The target is a fungal N-terminal domain-containing protein from the Physalacriaceae, or possibly one domain of it. Its site is a largely helical surface that mixes hydrophobic, polar and charged side chains.

Target sequence: MAEALGIVSSIITLIETSHTIVEYLKDVKEAPKERNKLSKELSTLEIHLGAMNQLTQIEDADDPWLATVQRLSGPFAQLDVLLKGLKKKLKPASDGIGKTKQRLLWKFSKESVEDALKKIERIKSLVIVAFQHDHV

Starting design, a 90-residue minibinder: SKEARKKAIIAQLKAAIAKYDEIAEAAKKGELTKEETKAKLVEVLITITRLADEFHKLTLDDDDEEVDATMAEFKSLFKSIENLLGALAQ

Every structure and binding effect described here is predicted by computation, and none is measured. Each step mutates the binder and is compared with the current lead, which at first is the starting design.

What does Glu82Met, in the binder's third helix, do to binding?

Result: It is predicted to be neutral and is not kept. Glutamate rests against target Gln54, while methionine also reaches Gly50 and Ala51. Elsewhere, binder Asp63 loses its hydrogen bond to target Asn36, which may offset the added packing.

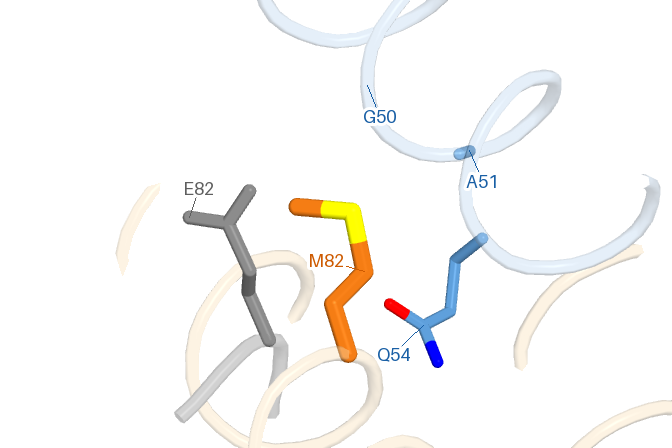
Glu82Met near target Gly50, Ala51 and Gln54, with the old side chain gray, the new one orange and the target's residues blue. The close-ups each come from a single predicted structure, whose polar contacts are dashed; the text counts only contacts that most of the models share.

How does His56Ala, in the second helix, fare?

Result: It is predicted to boost binding, and this design becomes the current lead. Histidine lies against target Lys40, Glu41 and Thr44 and hydrogen-bonds to Glu41, whereas alanine touches only Lys40. Removing the ring may let neighbors settle closer: binder Lys57 now forms a salt bridge with target Glu121, and binder Leu60 meets target Glu41.

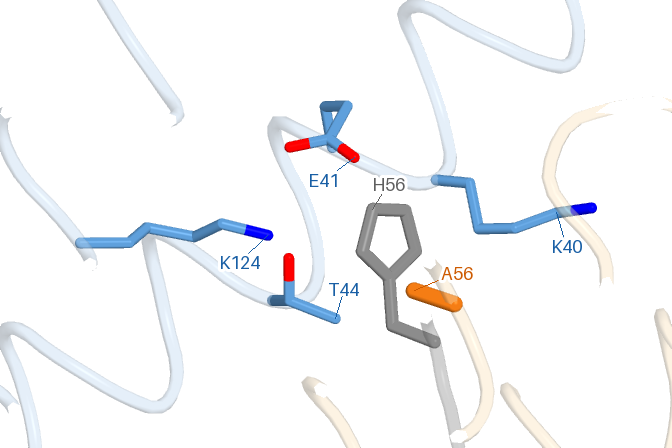
His56Ala with target Lys40, Glu41, Thr44 and Lys124.

What follows from Lys57Asn, next along that helix?

Result: The modelled interaction gets weaker, so Lys57 stays. The short, uncharged asparagine gives up the salt bridge to target Glu121 and only grazes Glu41 and Lys124. Lysine's reach and charge probably suit this spot better.

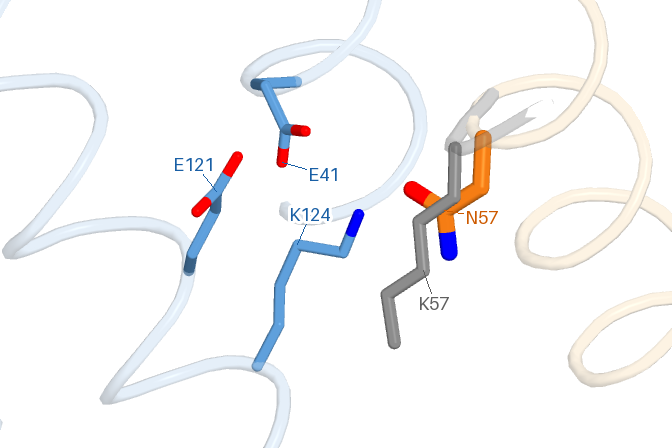
Lys57Asn with target Glu41, Glu121 and Lys124.

Does Thr59Gln, at the end of the second helix, change anything?

Result: Predicted binding is about the same, and the lead is unchanged. Threonine's hydrogen bonds to target Lys40 give way to a glancing contact. Binder Asp62 picks up a salt bridge to that lysine, perhaps compensating.

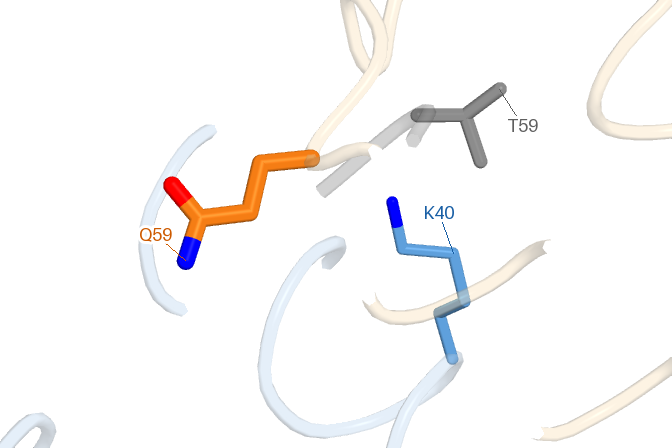
Thr59Gln beside target Lys40.

What is the effect of Val42Glu, in the second helix?

Result: It brings a large predicted loss and is dropped. Both side chains contact target Leu55, but glutamate puts a negative charge against that hydrophobic residue and close to target Asp60. Poor solvation and repulsion are plausible costs.

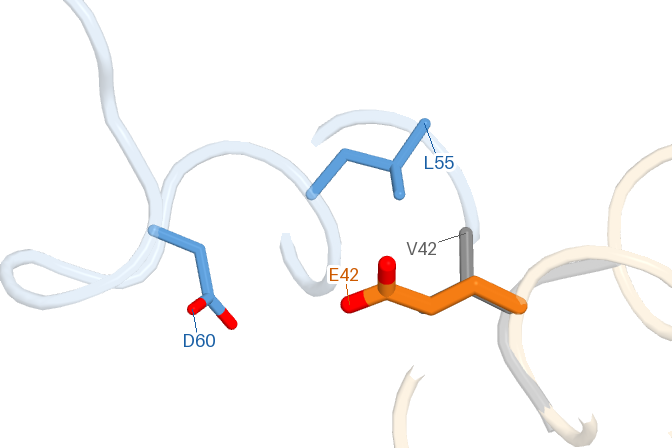
Val42Glu with target Leu55 and Asp60.

How does the design respond to Leu45Val, one turn along?

Result: It is far less likely to bind, by the model, so Leu45 remains. Leucine spans target Ala51 and Gln54, while valine reaches only Ala51. The shorter side chain probably leaves a gap, and its branching near the backbone is less suited to a helix.

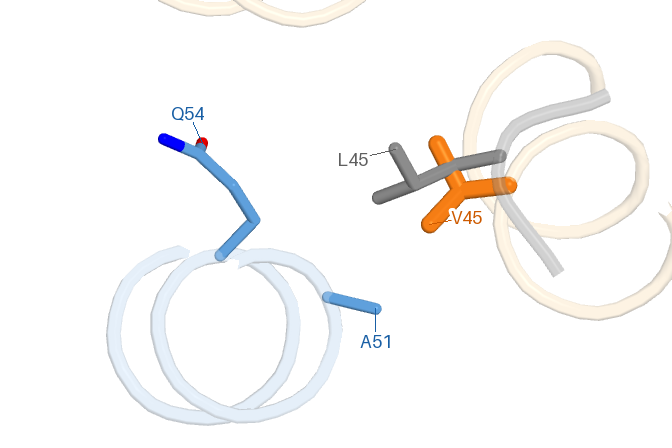
Leu45Val with target Ala51 and Gln54.

What happens with Asp53Ile, in the second helix?

Result: This is predicted to be strongly deleterious and is discarded. Isoleucine keeps aspartate's packing against target His48 and Ile128 but cannot form its salt bridge with Lys124. A bulky hydrophobic group may sit poorly beside the target's charged Lys124 and Glu121.

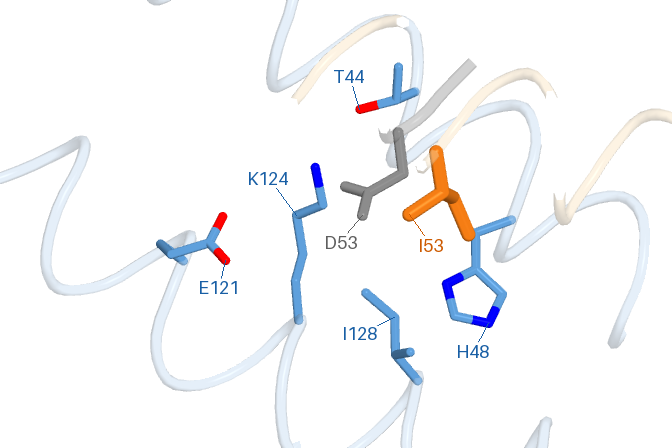
Asp53Ile with target Thr44, His48, Glu121, Lys124 and Ile128.

How does Leu60Lys, in the loop after the second helix, affect binding?

Result: It is predicted to diminish binding, and Leu60 is retained. Leucine nestles against target Lys37 and Glu41, whereas lysine only brushes Lys37 and Lys40. Their shared positive charge may keep it away.

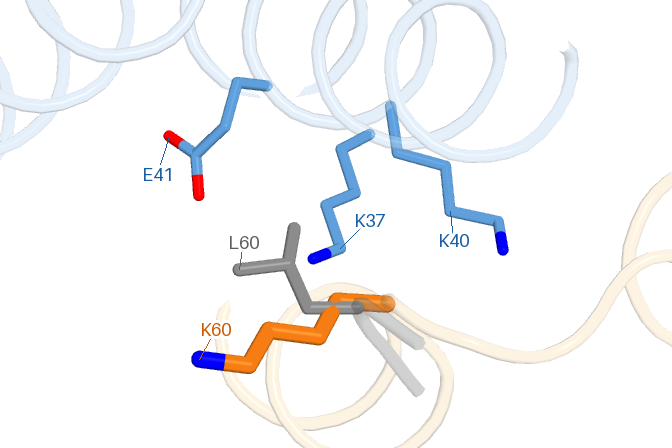
Leu60Lys with target Lys37, Lys40 and Glu41.

What comes of Phe74Ser, in the third helix?

Result: The modelled interaction hardly changes, and the lead stands. Phenylalanine only skims target Ile47, and serine makes no lasting contact, so this position seems to contribute little to the interface.

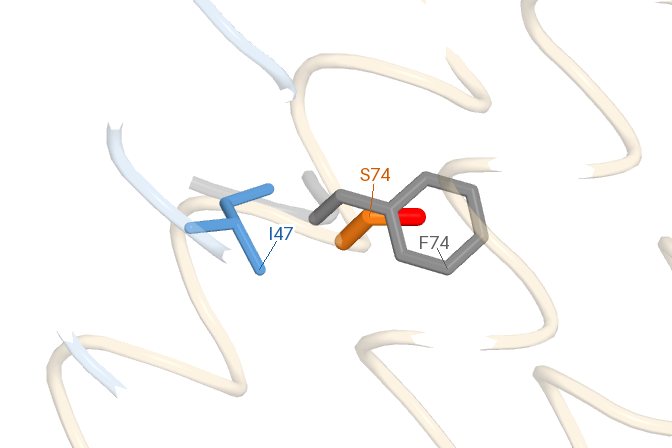
Phe74Ser near target Ile47.

What does Ala52His, in the second helix, do?

Result: It gives a predicted gain and joins His56Ala in the current lead. Alanine scarcely reaches target Thr44 and Ile47. Histidine packs against both and hydrogen-bonds to target His48, apparently filling spare room with a ring that can also make a polar link. The gain comes even though binder Lys57 loses its salt bridge to target Glu121.

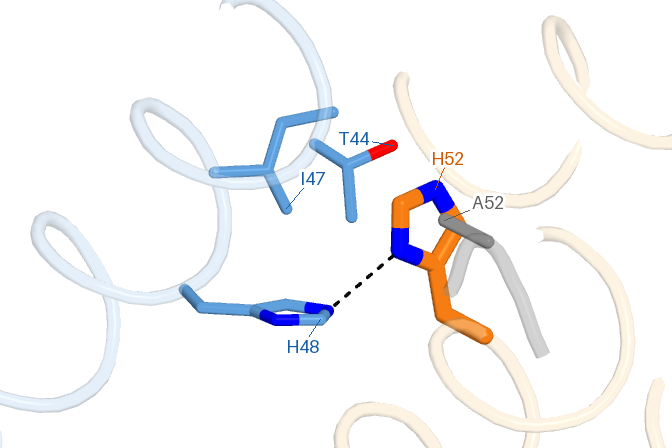
Ala52His with target Thr44, Ile47 and His48.

How does Phe78Leu, in the third helix, compare?

Result: The modelled interaction gets much weaker, so Phe78 stays. The ring covers target Ile47 and Ala51, while leucine holds only Ile47, and binder Leu85 also slips off target Gln54. This patch seems to need a broader side chain.

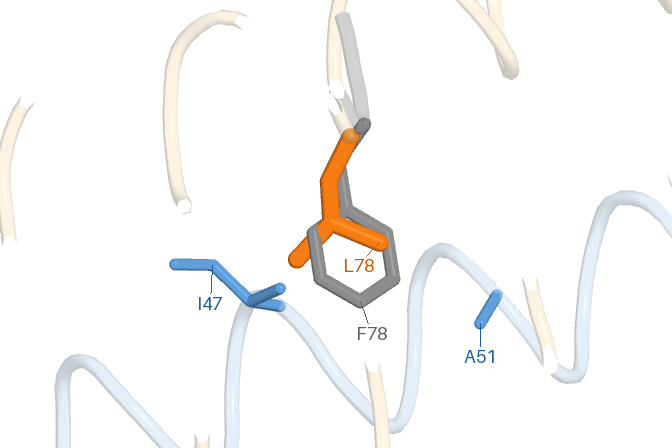
Phe78Leu with target Ile47 and Ala51.

What does Glu82Met do now that the binder has His52 and Ala56?

Result: It is again predicted to be neutral and is left out. Methionine keeps the contact with target Gln54 and adds Gly50, but in neither background does the extra reach make a clear difference.

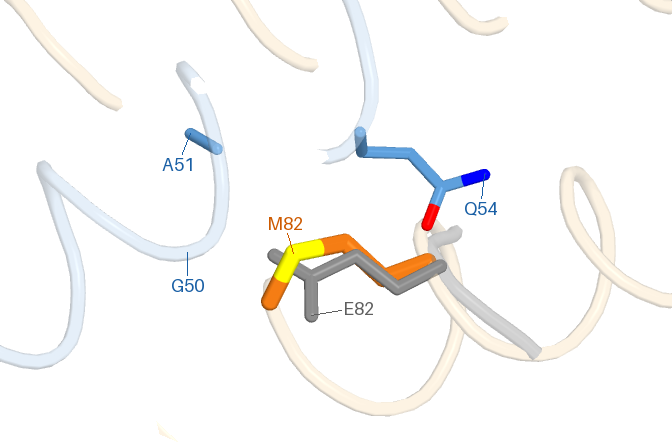
Glu82Met with target Gly50, Ala51 and Gln54.

Back in the second helix, how does Asp53Ser fare?

Result: The design is about as likely to bind, by the model, and Asp53 is kept. Serine still touches target Ile128 but loses His48 and the salt bridge to Lys124. That bridge therefore looks dispensable, and isoleucine's penalty more likely came from its bulk or hydrophobicity.

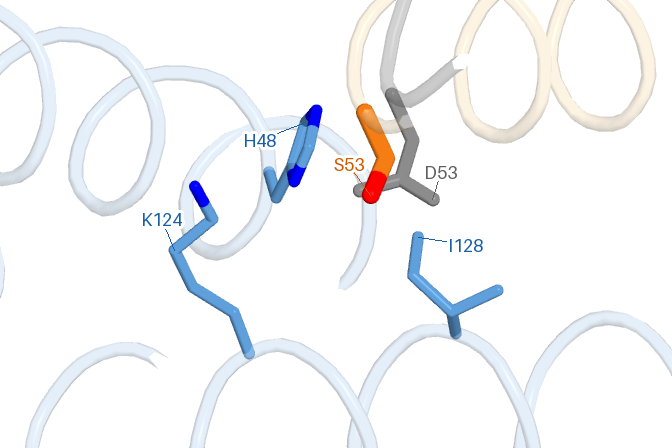
Asp53Ser with target His48, Lys124 and Ile128.

What follows from Thr49Leu, midway along the second helix?

Result: It is predicted to diminish binding sharply and is set aside. Threonine sits against target His48 and Phe131, and leucine extends this to Ile47, Ala51 and Ile128. However, binder His52 loses its hydrogen bond to target His48, and binder Leu45 leaves target Leu55. The larger side chain may be wedging its neighbors out of place.

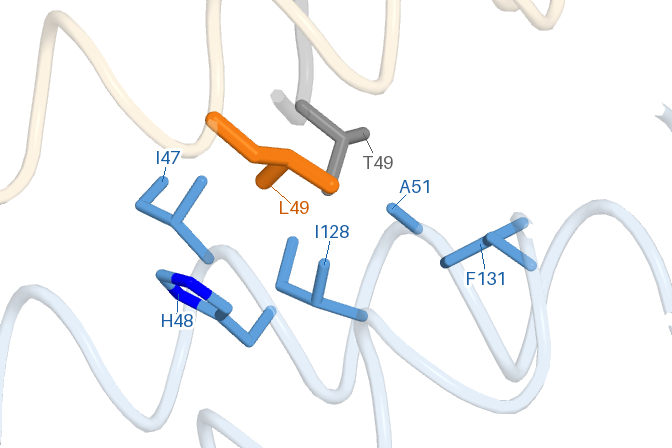
Thr49Leu with target Ile47, His48, Ala51, Ile128 and Phe131.

What is the effect of Lys75Ile, in the third helix?

Result: The predicted loss is large, and Lys75 remains. Both residues lie against target Ile47, so the local contact does not explain it. Farther off, binder Asp61 and Asp62 lose their links to target Lys37 and Lys40, which may reflect a shift in how the binder sits.

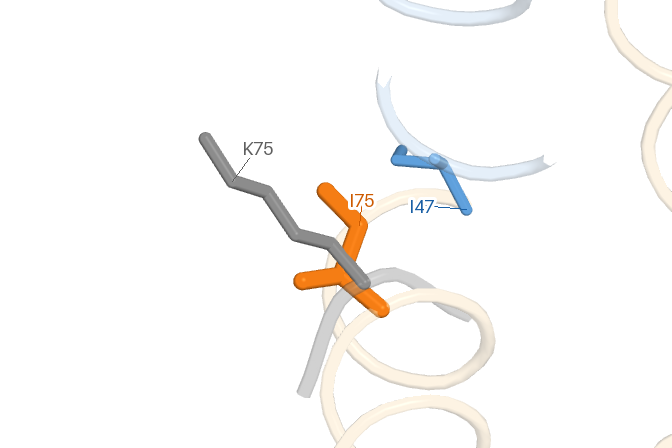
Lys75Ile beside target Ile47.

How does His52Leu, in the second helix, change the interaction?

Result: It is predicted to be deleterious, so His52 stays. Leucine contacts target Thr44, Ile47 and His48 but cannot hydrogen-bond to His48. This suggests that histidine's polar ring contributes something beyond filling space.

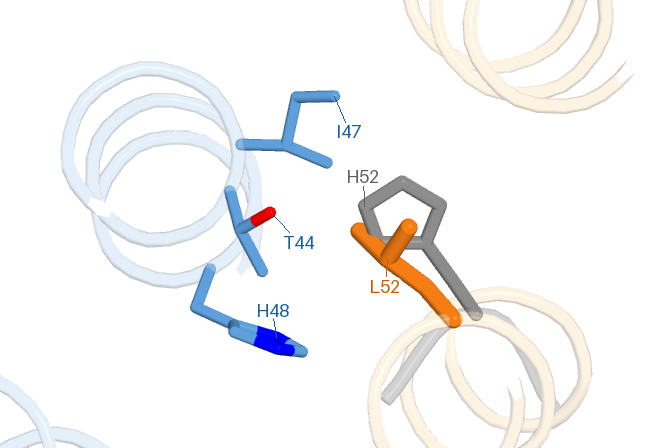
His52Leu with target Thr44, Ile47 and His48.

What happens with Thr49Asn, in the same helix?

Result: The design is much less likely to bind, by the model, and is not taken forward. No reliable bound arrangement emerges, so asparagine's contacts are unknown. Taken with the leucine result, this suggests that threonine's compact, branched shape matters against target His48 and Phe131.

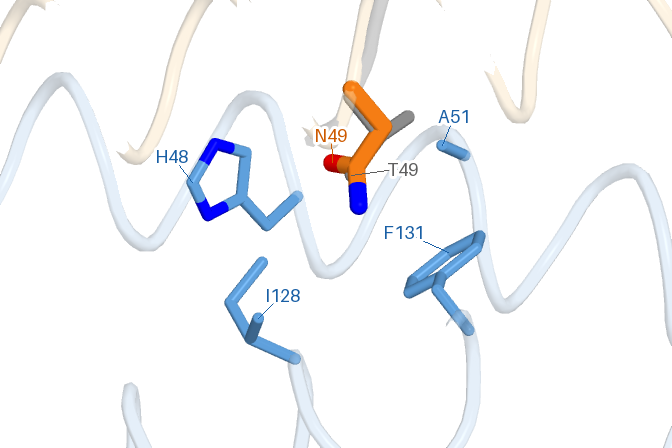
Thr49Asn, overlaid on the earlier design's pose, with target His48, Ala51, Ile128 and Phe131.

What does Phe78Tyr, in the third helix, do to binding?

Result: It is predicted to be neutral, leaving the lead as it is. Tyrosine covers target Ile47 and Ala51 as phenylalanine does. Set beside the leucine variant, this points to the aromatic ring as the useful feature.

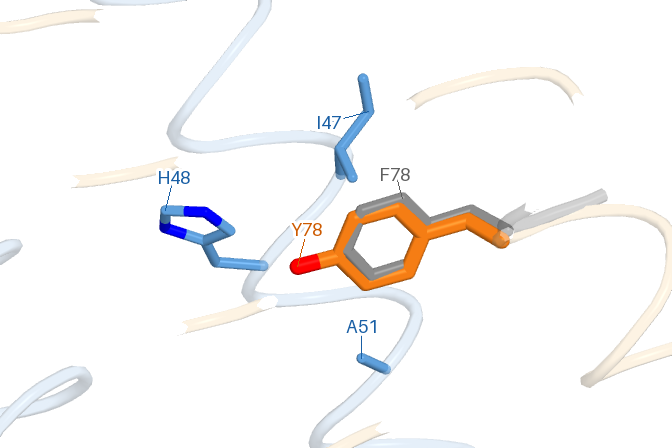
Phe78Tyr with target Ile47, His48 and Ala51.

The best design overall carries Ala52His/His56Ala. It is far more likely to bind than the starting design, by the model, and its interface is predicted with confidence.

Final sequence: SKEARKKAIIAQLKAAIAKYDEIAEAAKKGELTKEETKAKLVEVLITITRLHDEFAKLTLDDDDEEVDATMAEFKSLFKSIENLLGALAQ

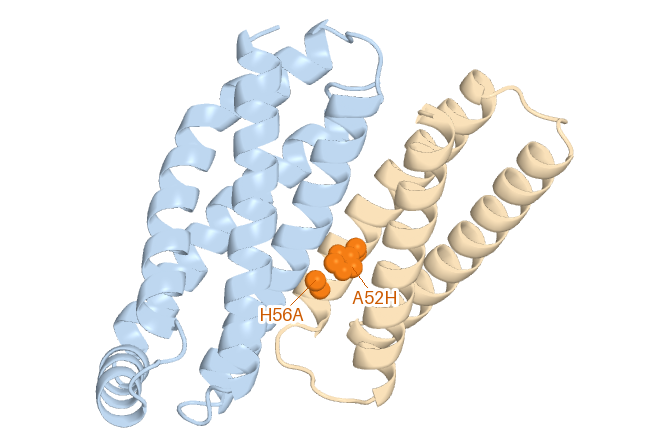
The final complex, with the target pale blue, the binder pale orange and the side chains that differ from the start shown as orange spheres.

For this target, the predictions favor a binder whose second and third helices fit closely over the surface running from target Thr44 to Leu55, with Ile128 and Phe131 alongside. On the binder, they favor an uncharged, hydrophobic valine at 42, leucine's full length at 45, a compact threonine at 49 and an aromatic ring at 78. Position 52 does best with histidine, which both packs and hydrogen-bonds, and position 56 with a small alanine. Position 53 accepts a small polar residue, either aspartate or serine. Lys57, Leu60 and Lys75 are worth keeping, while positions 59, 74 and 82 tolerate the replacements tried.

The predictions argue against negative charge near target Leu55 and Asp60, and positive charge at binder position 60, beside target Lys37 and Lys40. They also disfavor trimming binder positions 45 and 78, or adding hydrophobic bulk at 49 and 53, even where it touches more of the target.